The target is the ribosome-associated translation inhibitor RaiA, a bacterial protein that binds ribosomes and dampens protein synthesis. The binder is a nanobody, numbered sequentially along its chain rather than by an antibody scheme.

Target sequence: MKVIELIGFDDFEVETIEDVKRKMMPLADKYSKIFGTENIQSFRLAIETFKKDGGKDTHELTMSINTTKGDFRVKKQGWELLDLVDEVESVMERQIREKKERELKQREGRNA

Starting nanobody: EVQLVESGGGLVQAGGSLRLSCVASGIIDIDSSRAWYRQPPGNERDWVATIYRDILMYADSVKGRFTVSRDNAKNTLYLQMNSLEPEDTATYYCWDDSEKIWGQGTLVTVSS

Backbone model:
Amino acid sequence: MKVIELIGFDDFEVETIEDVKRKMMPLADKYSKIFGTENIQSFRLAIETFKKDGGKDTHELTMSINTTKGDFRVKKQGWELLDLVDEVESVMERQIREKKERELKQREGRNA
Amino acid sequence: EVQLVESGGGLVQAGGSLRLSCVASGIIDIDSSRAWYRQPPGNERDWVATIYRDILMYADSVKGRFTVSRDNAKNTLYLQMNSLEPEDTATYYCWDDSEKIWGQGTLVTVSS
């Protein structure tokens, strides 16, 4: 079983929480394929809301993936939660890709 | 024509355990996301746990104490609640994401 933790979402409306979950479900499958399900120790999405004087509230969204081969953490701030989910996911993919590229180069150089 | 019916609620002392069931009737997508929500007295409905295929999602407040599961042959969703606290007192609702429907709820009261 793949376990995802959502932290700090209690104050949001049902439809918003369901939208976030719908975005997270494919990511669980994607990262399980990349790392292997048994190698993912935790997959978390955490939100914190900051009140703004005279303006919209700002959200800080943190996506964290802890694996047997390393940890990945992405944090973004903004006003639109669903856009923030897309933003943290996009940055997460880039970080994972860059780590894999560094590991491949190290492997190729080691045998040269 | 598609309905969700929760059962298993009742009065339980703090530290106790309870298992809720949600039976779906009619034709339901067996690959649908299913969830438990709860509504404490006088408060809004809060998300508790979700199951979709082999993906489990939990609210931070129930992680480690509650377990969501499903039996597709019986079209039944379960919530095993352990180490119950008075703050878990609520009406518990079943949600099906494909049909966008709620059950009628089952009341859980946790006394000290």
């Amino acid at each position: 079983m793949k376990v995802i933790e959502l932290i700090g979402f209690d104050d949001f409306e049902v439809e918003t929480i369901e939208d976030v979950k719908r975005k997270m479900m494919p990511l669980a499958d994607k990262y399980s394929k990349i790392f292997g399900t048994e190698n993912i120790q935790s997959f978390r999405l955490a939100i914190e809301t900051f009140k703004k004087d005279g303006g919209k509230d700002t959200h800080e969204l943190t996506m964290s993936i802890n694996t047997t081969k390393g940890d990945f953490r992405v944090k973004k701030q903004g006003w639109e939660l669903l856009d923030l989910v897309d933003e943290v996911e996009s940055v997460m993919e880039r970080q994972i890709r860059e780590k894999k590229e560094r590991e491949l180069k190290q492997r190729e150089g080691r045998n040269a | 024509e598609v309905q969700l019916v929760e059962s298993g609620g009742g009065l339980v002392q703090a530290g106790g355990s309870l298992r809720l069931s949600c039976v779906a009737s009619g034709i339901i997508d067996i690959d649908s996301s299913r969830a438990w929500y709860r509504q404490p007295p006088g408060n809004e409905r809060d998300w508790v746990a979700t199951i979709y295929r082999d993906i489990l999602m939990y609210a931070d407040s129930v992680k480690g104490r509650f377990t969501v599961s499903r039996d597709n042959a019986k079209n039944t969703l379960y919530l095993q609640m352990n180490s119950l606290e008075p703050e878990d007192t609520a009406t518990y609702y079943c949600w099906d994401d494909s049909e966008k429907i709620w059950g009628q709820g089952t009341l859980v009261t946790v006394s000290s």

The site on the target combines a strand running from K2 to I7, the loop residues M1, G8 and D10, and a helical face made of V14, I17, E18, K21, R22, M24, M25, A28 and D29. The nanobody's CDR2 lies along the strand and reaches across to the helix, which also meets framework and CDR3 residues.

All structures and effects on binding here are computed, not measured. Each step makes one replacement in the parent sequence, meaning the best design up to that point.

## Step 1: A35S

Does A35S, in CDR1, reduce the binder's predicted affinity for the target?

Result: No, it raises it. Binder A35 only grazes target E18 and K21, whereas serine forms a hydrogen bond to K21. Binder M57 also gains contact with target L6. The hydroxyl probably helps by giving the lysine's amino group a partner while taking up little extra room. A35S joins the parent sequence.

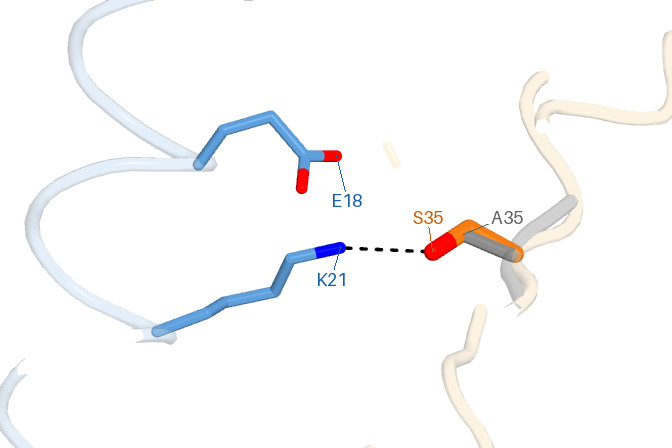
A35S beside target E18 and K21, with the old side chain in gray, the new one in orange and target residues in blue. Only one of the repeated predictions is pictured each time, with dashes for its possible hydrogen bonds; the text follows the consensus of the predictions, so the two can differ.

## Step 2: D54W

After D54W, in CDR2, is the binder predicted to bind more or less avidly?

Result: Much less avidly, it seems. Binder D54 rests against target M1 and K2, holding K2 through both a backbone hydrogen bond and a salt bridge. Tryptophan merely brushes target M1, K2, D29 and S32, and binder I55 and Y58 lose some packing too. Removing the negative charge near target D29 evidently does not make up for the lost grip on K2. D54 stays.

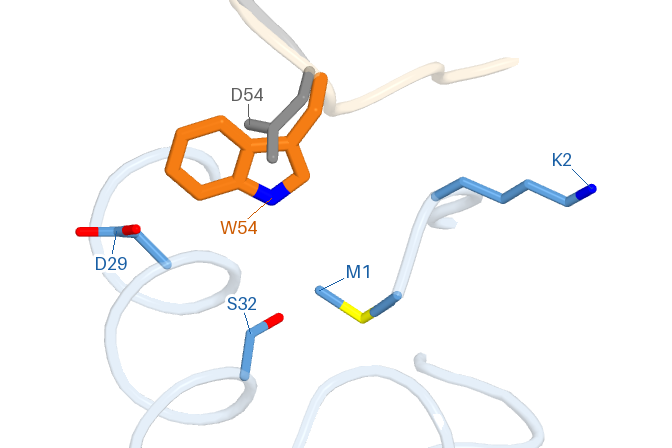
D54W with target M1, K2, D29 and S32.

## Step 3: K100N

What does K100N, in CDR3, do to predicted affinity?

Result: It reduces it sharply. Binder K100 sits near target R22, another positive charge, and asparagine has no stable contact with the target. Removing a repulsion would ordinarily help, so the contacts do not explain this loss. The parent sequence keeps K100.

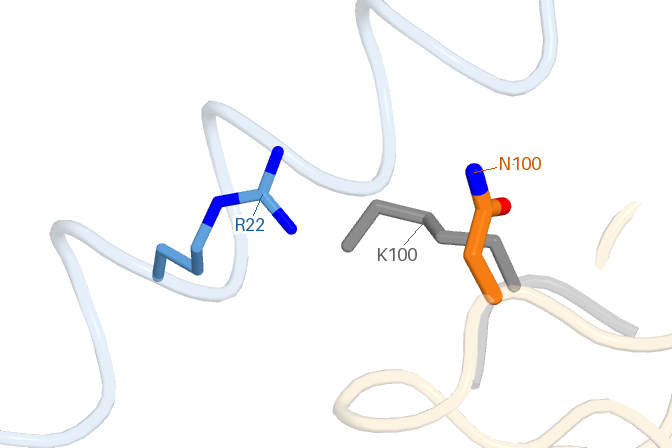
K100N near target R22.

## Step 4: Y58L

How does predicted affinity change with Y58L, in CDR2?

Result: It falls. Both residues make backbone hydrogen bonds with target I4 and L6, but only tyrosine also lies against target V3. Binder D54 loses its contact with target M1 as well. The broad ring probably covers the strand's surface in a way the shorter leucine cannot. Y58 stays.

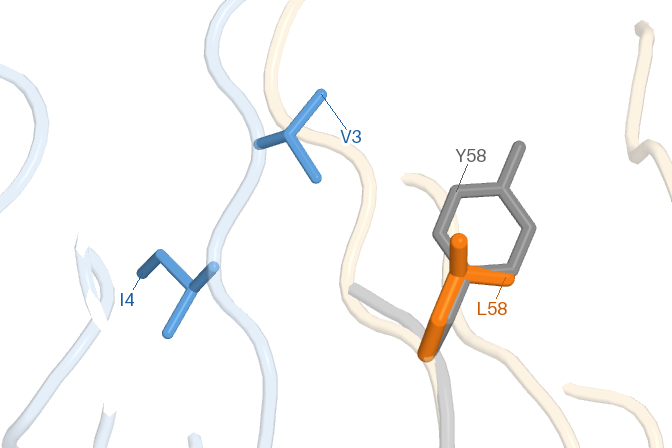
Y58L alongside target V3 and I4.

## Step 5: I55D

What is I55D, in CDR2, expected to do to binding?

Result: It weakens predicted binding greatly. Binder I55 nestles among target K2, I4, M25 and A28, where strand meets helix. With aspartate, the complex cannot be modelled reliably. A likely cause is the cost of burying a charge in this mostly nonpolar hollow, with target D29 nearby. I55 stays.

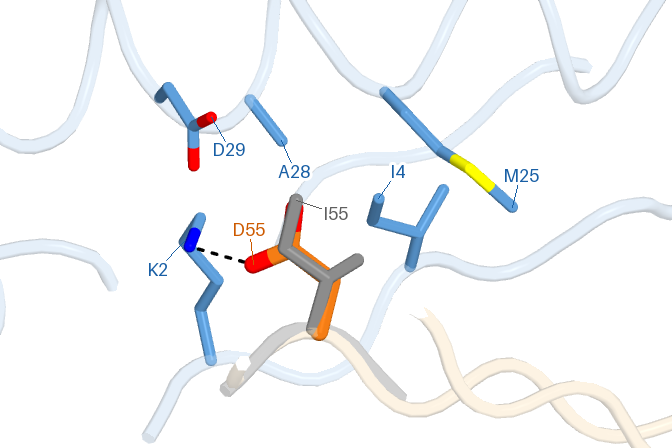
I55D among target K2, I4, M25, A28 and D29.

## Step 6: R53K

In predicted binding, is R53K, in CDR2, an improvement or a regression over the parent sequence?

Result: Neither; it performs about on par. Binder R53 has only glancing contact with target M1 and D29, and lysine only with M1. The replacement preserves the positive charge at a peripheral position, so there is probably little to gain or lose. The parent sequence keeps R53.

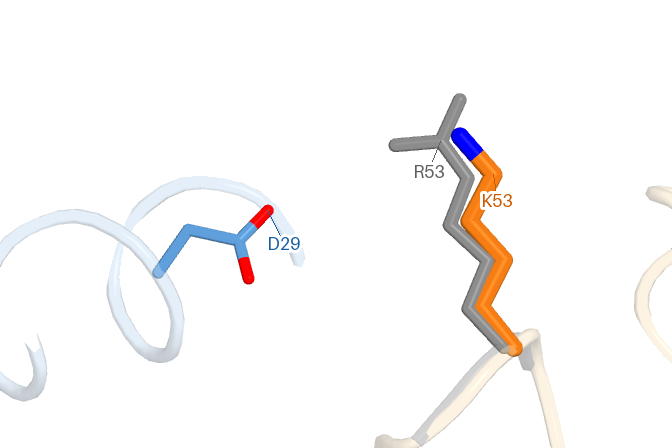
R53K near target D29.

## Step 7: L56M

Does L56M, in CDR2, reduce predicted affinity?

Result: Yes, it reduces it markedly. Binder L56 leans on target M1 and makes backbone hydrogen bonds with K2 and I4. Methionine preserves these and adds contact with target V3, while binder M57 trades target L6 for M24. That shift may signal a subtly different fit, but the contacts do not account for so large a drop. L56 stays.

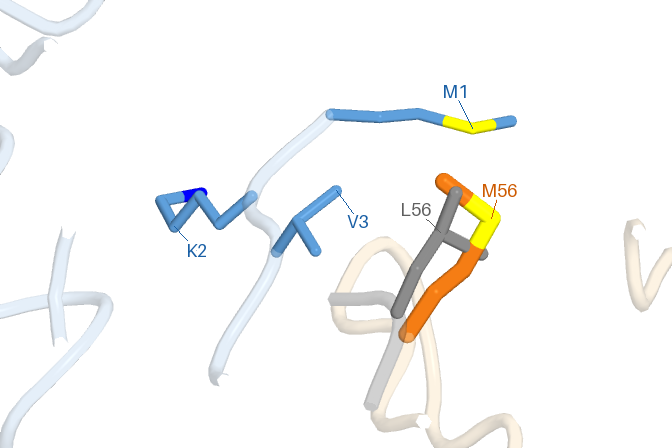
L56M beside target M1, K2 and V3.

## Step 8: D97Q

After D97Q, in CDR3, is the binder predicted to bind more or less avidly?

Result: Apparently neither; binding looks about unchanged. Binder D97 forms a salt bridge with target R22 but also sits near the negatively charged E18. Neutral glutamine just skims E18. Losing an attraction and a repulsion together may roughly cancel out. The parent sequence keeps D97.

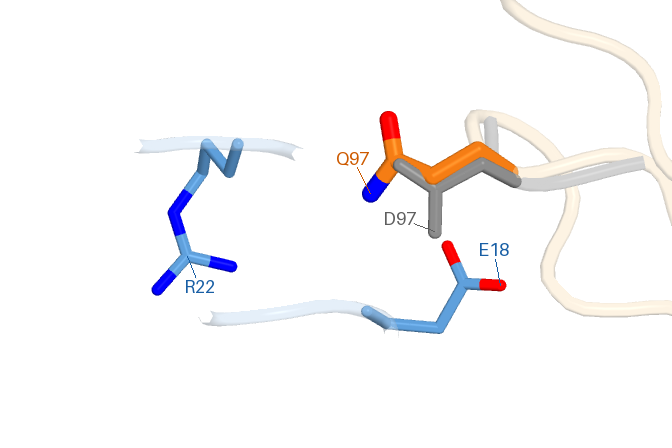
D97Q with target E18 and R22.

## Step 9: S35L

What does S35L, in CDR1, do to predicted affinity?

Result: It reduces it severely. Binder S35 hydrogen-bonds to target K21, and with leucine no dependable arrangement of the complex emerges. Alanine lacks the hydroxyl too, yet the starting design has a defined interface. Leucine's extra bulk, next to the charged target residues E18 and K21, is therefore the likelier problem. S35 stays.

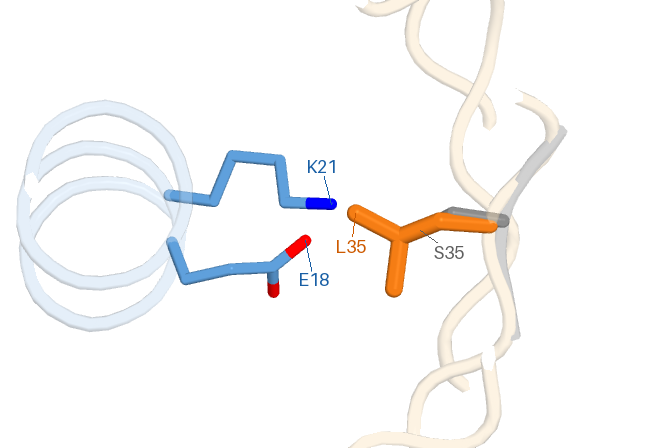
S35L, laid onto the parent's pose, with target E18 and K21.

## Step 10: M57L

How does predicted affinity change with M57L, in CDR2?

Result: It falls steeply. Binder M57 fits between target I4 and L6 on the strand and K21 and M25 on the helix. Leucine touches the same residues, so the contacts alone offer no explanation. Possibly the flexible, unbranched methionine follows this groove more closely than a branched side chain can. M57 stays.

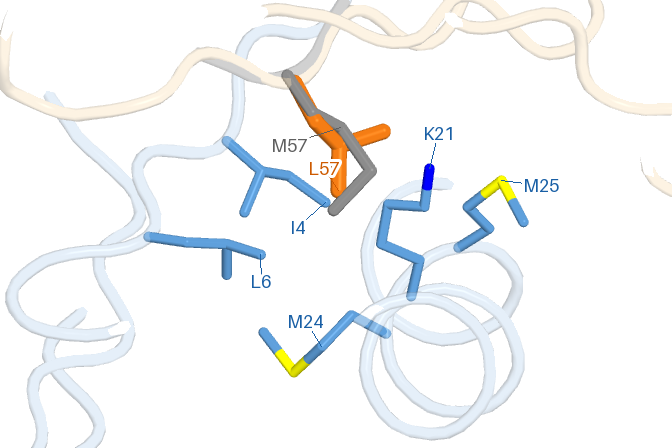
M57L among target I4, L6, K21, M24 and M25.

## Step 11: L56W

What is L56W, in CDR2, expected to do to binding?

Result: It weakens predicted binding. Tryptophan retains leucine's contact with target M1 and its backbone hydrogen bonds with K2 and I4, and it also reaches V3. As with methionine, the added contact comes with a poorer outcome, for reasons the contacts leave unclear. The loss is smaller than with methionine, so bulk alone is not the explanation. L56 stays.

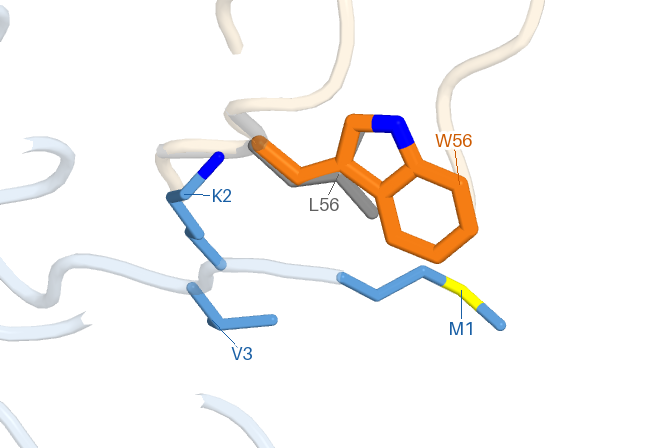
L56W beside target M1, K2 and V3.

## Step 12: D54E

In predicted binding, is D54E, in CDR2, an improvement or a regression over the parent sequence?

Result: A large regression. Glutamate keeps the backbone hydrogen bond with target K2 but loses aspartate's salt bridge and its packing against M1 and K2. Binder M57 also slips away from target L6. The charge is the same, which suggests that one extra methylene group puts the carboxylate out of position. D54 stays.

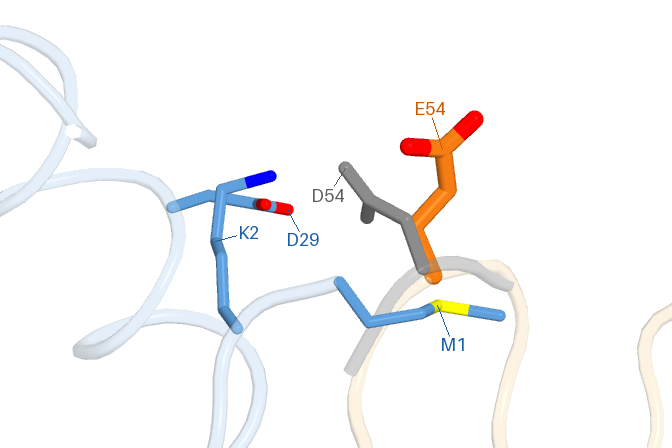
D54E with target M1, K2 and D29.

## Step 13: T50L

Does T50L, in CDR2, reduce predicted affinity?

Result: Yes, by a wide margin. Binder T50 both presses against target K21 and hydrogen-bonds to it. The leucine variant yields no trustworthy model of the complex. As at binder position 35, a larger nonpolar group probably crowds the lysine while depriving it of a polar partner. T50 stays.

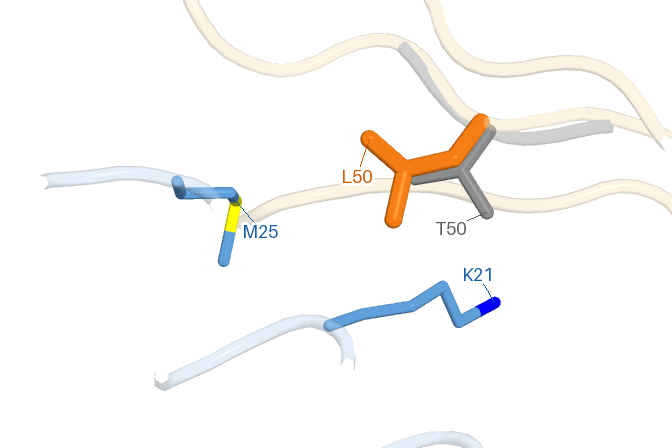
T50L near target K21 and M25.

## Step 14: D54N

After D54N, in CDR2, is the binder predicted to bind more or less avidly?

Result: Far less avidly, it seems. Asparagine keeps the contact with target M1 and the backbone bond with K2, and binder I51 gains contact with M1. However, the salt bridge to K2 gives way to an ordinary hydrogen bond, and the packing against K2 goes. Tryptophan, glutamate and asparagine all lose that bridge, suggesting that the position needs aspartate's charge and length together. D54 stays.

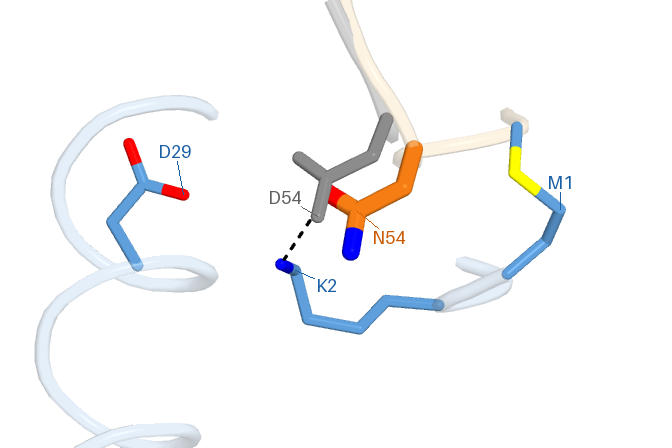
D54N with target M1, K2 and D29.

## Step 15: Y52P

What does Y52P, in CDR2, do to predicted affinity?

Result: It reduces it drastically. The ring of binder Y52 lies against target M25, a common pairing of an aromatic group with methionine. With proline, the binder's placement on the target becomes uncertain. Proline removes the aromatic ring and may also distort the backbone leading into the CDR2 turn; this step cannot separate the two effects. Y52 stays.

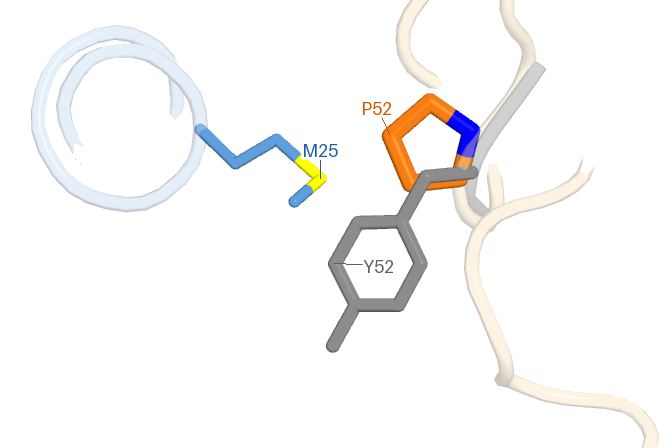
Y52P next to target M25.

## Step 16: A59P

How does predicted affinity change with A59P, in CDR2?

Result: It rises. Alanine and proline both make only faint contact with target L6, so no new interaction explains the gain. Proline restricts the backbone and may steady the neighbouring stretch of CDR2 that pairs with the target strand. A59P is carried forward, and the parent sequence now holds A35S + A59P.

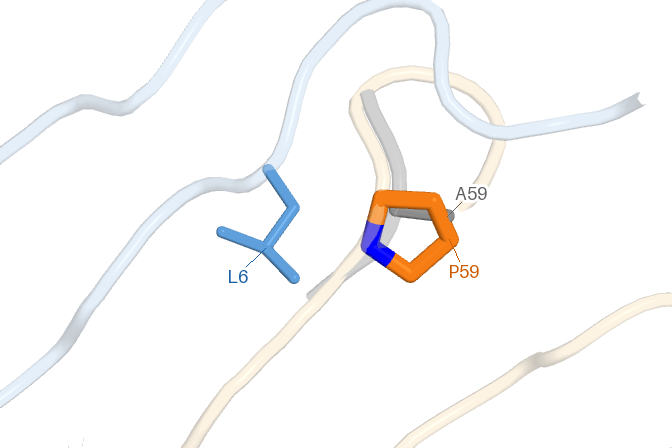
A59P near target L6.

## Step 17: K100N

What is K100N expected to do to binding now that the parent sequence includes P59?

Result: It weakens predicted binding, though less severely than in step 3. Asparagine again removes the positive charge near target R22 and finds no lasting contact of its own. This time binder W95 also loses its hydrogen bond to target E18. K100 may help to organize CDR3, although its direct contacts do not show why it is preferred. K100 stays.

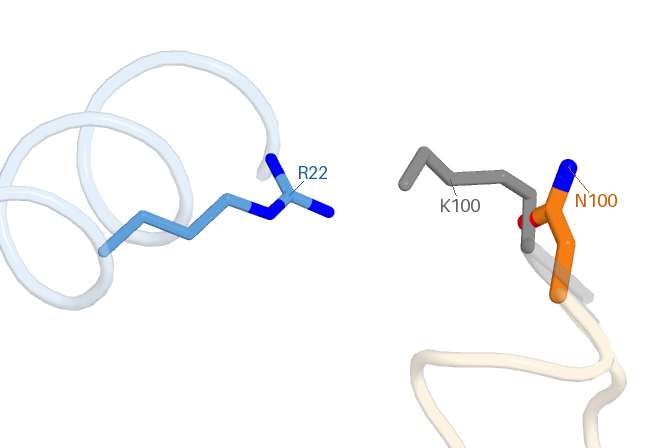
K100N near target R22.

## Step 18: S35A

In predicted binding, is S35A, in CDR1, an improvement or a regression over the parent sequence?

Result: A regression. Restoring alanine removes the hydrogen bond to target K21 and leaves only slight contact with E18 and K21. Binder M57 shifts from target L6 to M24. This mirrors step 1 and indicates that the serine hydroxyl is useful with or without P59. S35 stays.

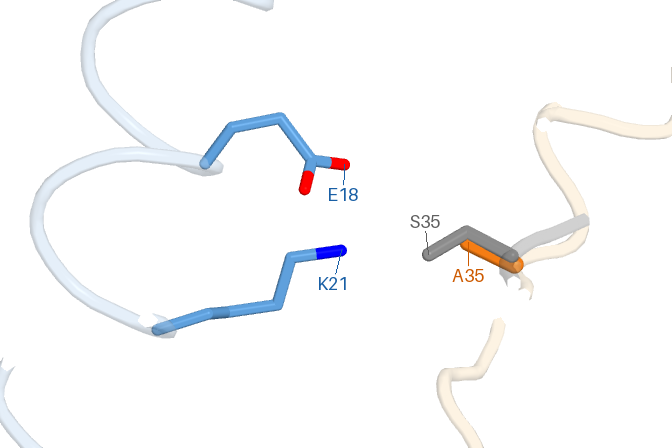
S35A beside target E18 and K21.

## Step 19: L56S

Does L56S, in CDR2, reduce predicted affinity?

Result: Yes, it reduces it. In this parent sequence, binder L56 touches both target M1 and V3. Serine keeps M1 and the backbone hydrogen bonds with K2 and I4 but loses V3. Binder D54 also loses contact with target M1, and binder M57 with target L6. Since methionine and tryptophan reach V3 and still fare poorly, leucine's particular shape probably matters more than that contact alone. L56 stays.

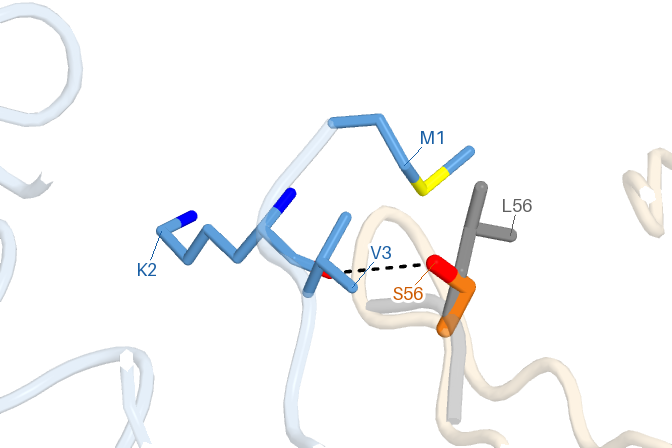
L56S beside target M1, K2 and V3.

## What the target asks of a binder

The best design overall carries A35S + A59P. It is predicted to bind far better than the starting nanobody, and its interface is modelled with confidence.

Final sequence: EVQLVESGGGLVQAGGSLRLSCVASGIIDIDSSRSWYRQPPGNERDWVATIYRDILMYPDSVKGRFTVSRDNAKNTLYLQMNSLEPEDTATYYCWDDSEKIWGQGTLVTVSS

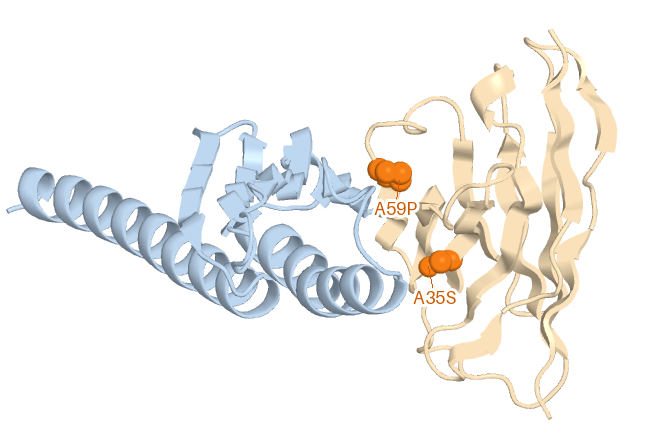
The whole final complex, with the target in pale blue, the binder in pale orange and the side chains that differ from the start as orange spheres.

The predictions favor a CDR2 that pairs with the target strand, using the backbones of binder D54, L56 and Y58 to bond with target K2, I4 and L6. Side-chain identity matters along this stretch too. The preferred residues are aspartate at 54 for the salt bridge to target K2, isoleucine at 55 and methionine at 57 for the nonpolar space between strand and helix, leucine at 56 against target M1 and V3, and tyrosine at 58 over V3. Proline is favored at 59, perhaps for its rigidity.

On the helix, the predictions favor small hydroxyl-bearing side chains at binder positions 35 and 50 around target K21, and tyrosine at 52 against target M25. Binder Y37, W47, W95 and W102 supply further aromatic contacts with target L6, V14, I17, E18 and K21, but none of them is varied here. Binder positions 53 and 97 tolerate the one replacement tried at each, while lysine is preferred to asparagine at 100 despite the nearby target R22.

The predictions argue against bulky nonpolar groups at binder positions 35 and 50, a negative charge at 55 and proline at 52. They also disfavor even the conservative-looking replacements D54E, D54N, L56M and M57L, which suggests that this site depends on exact length, shape and charge.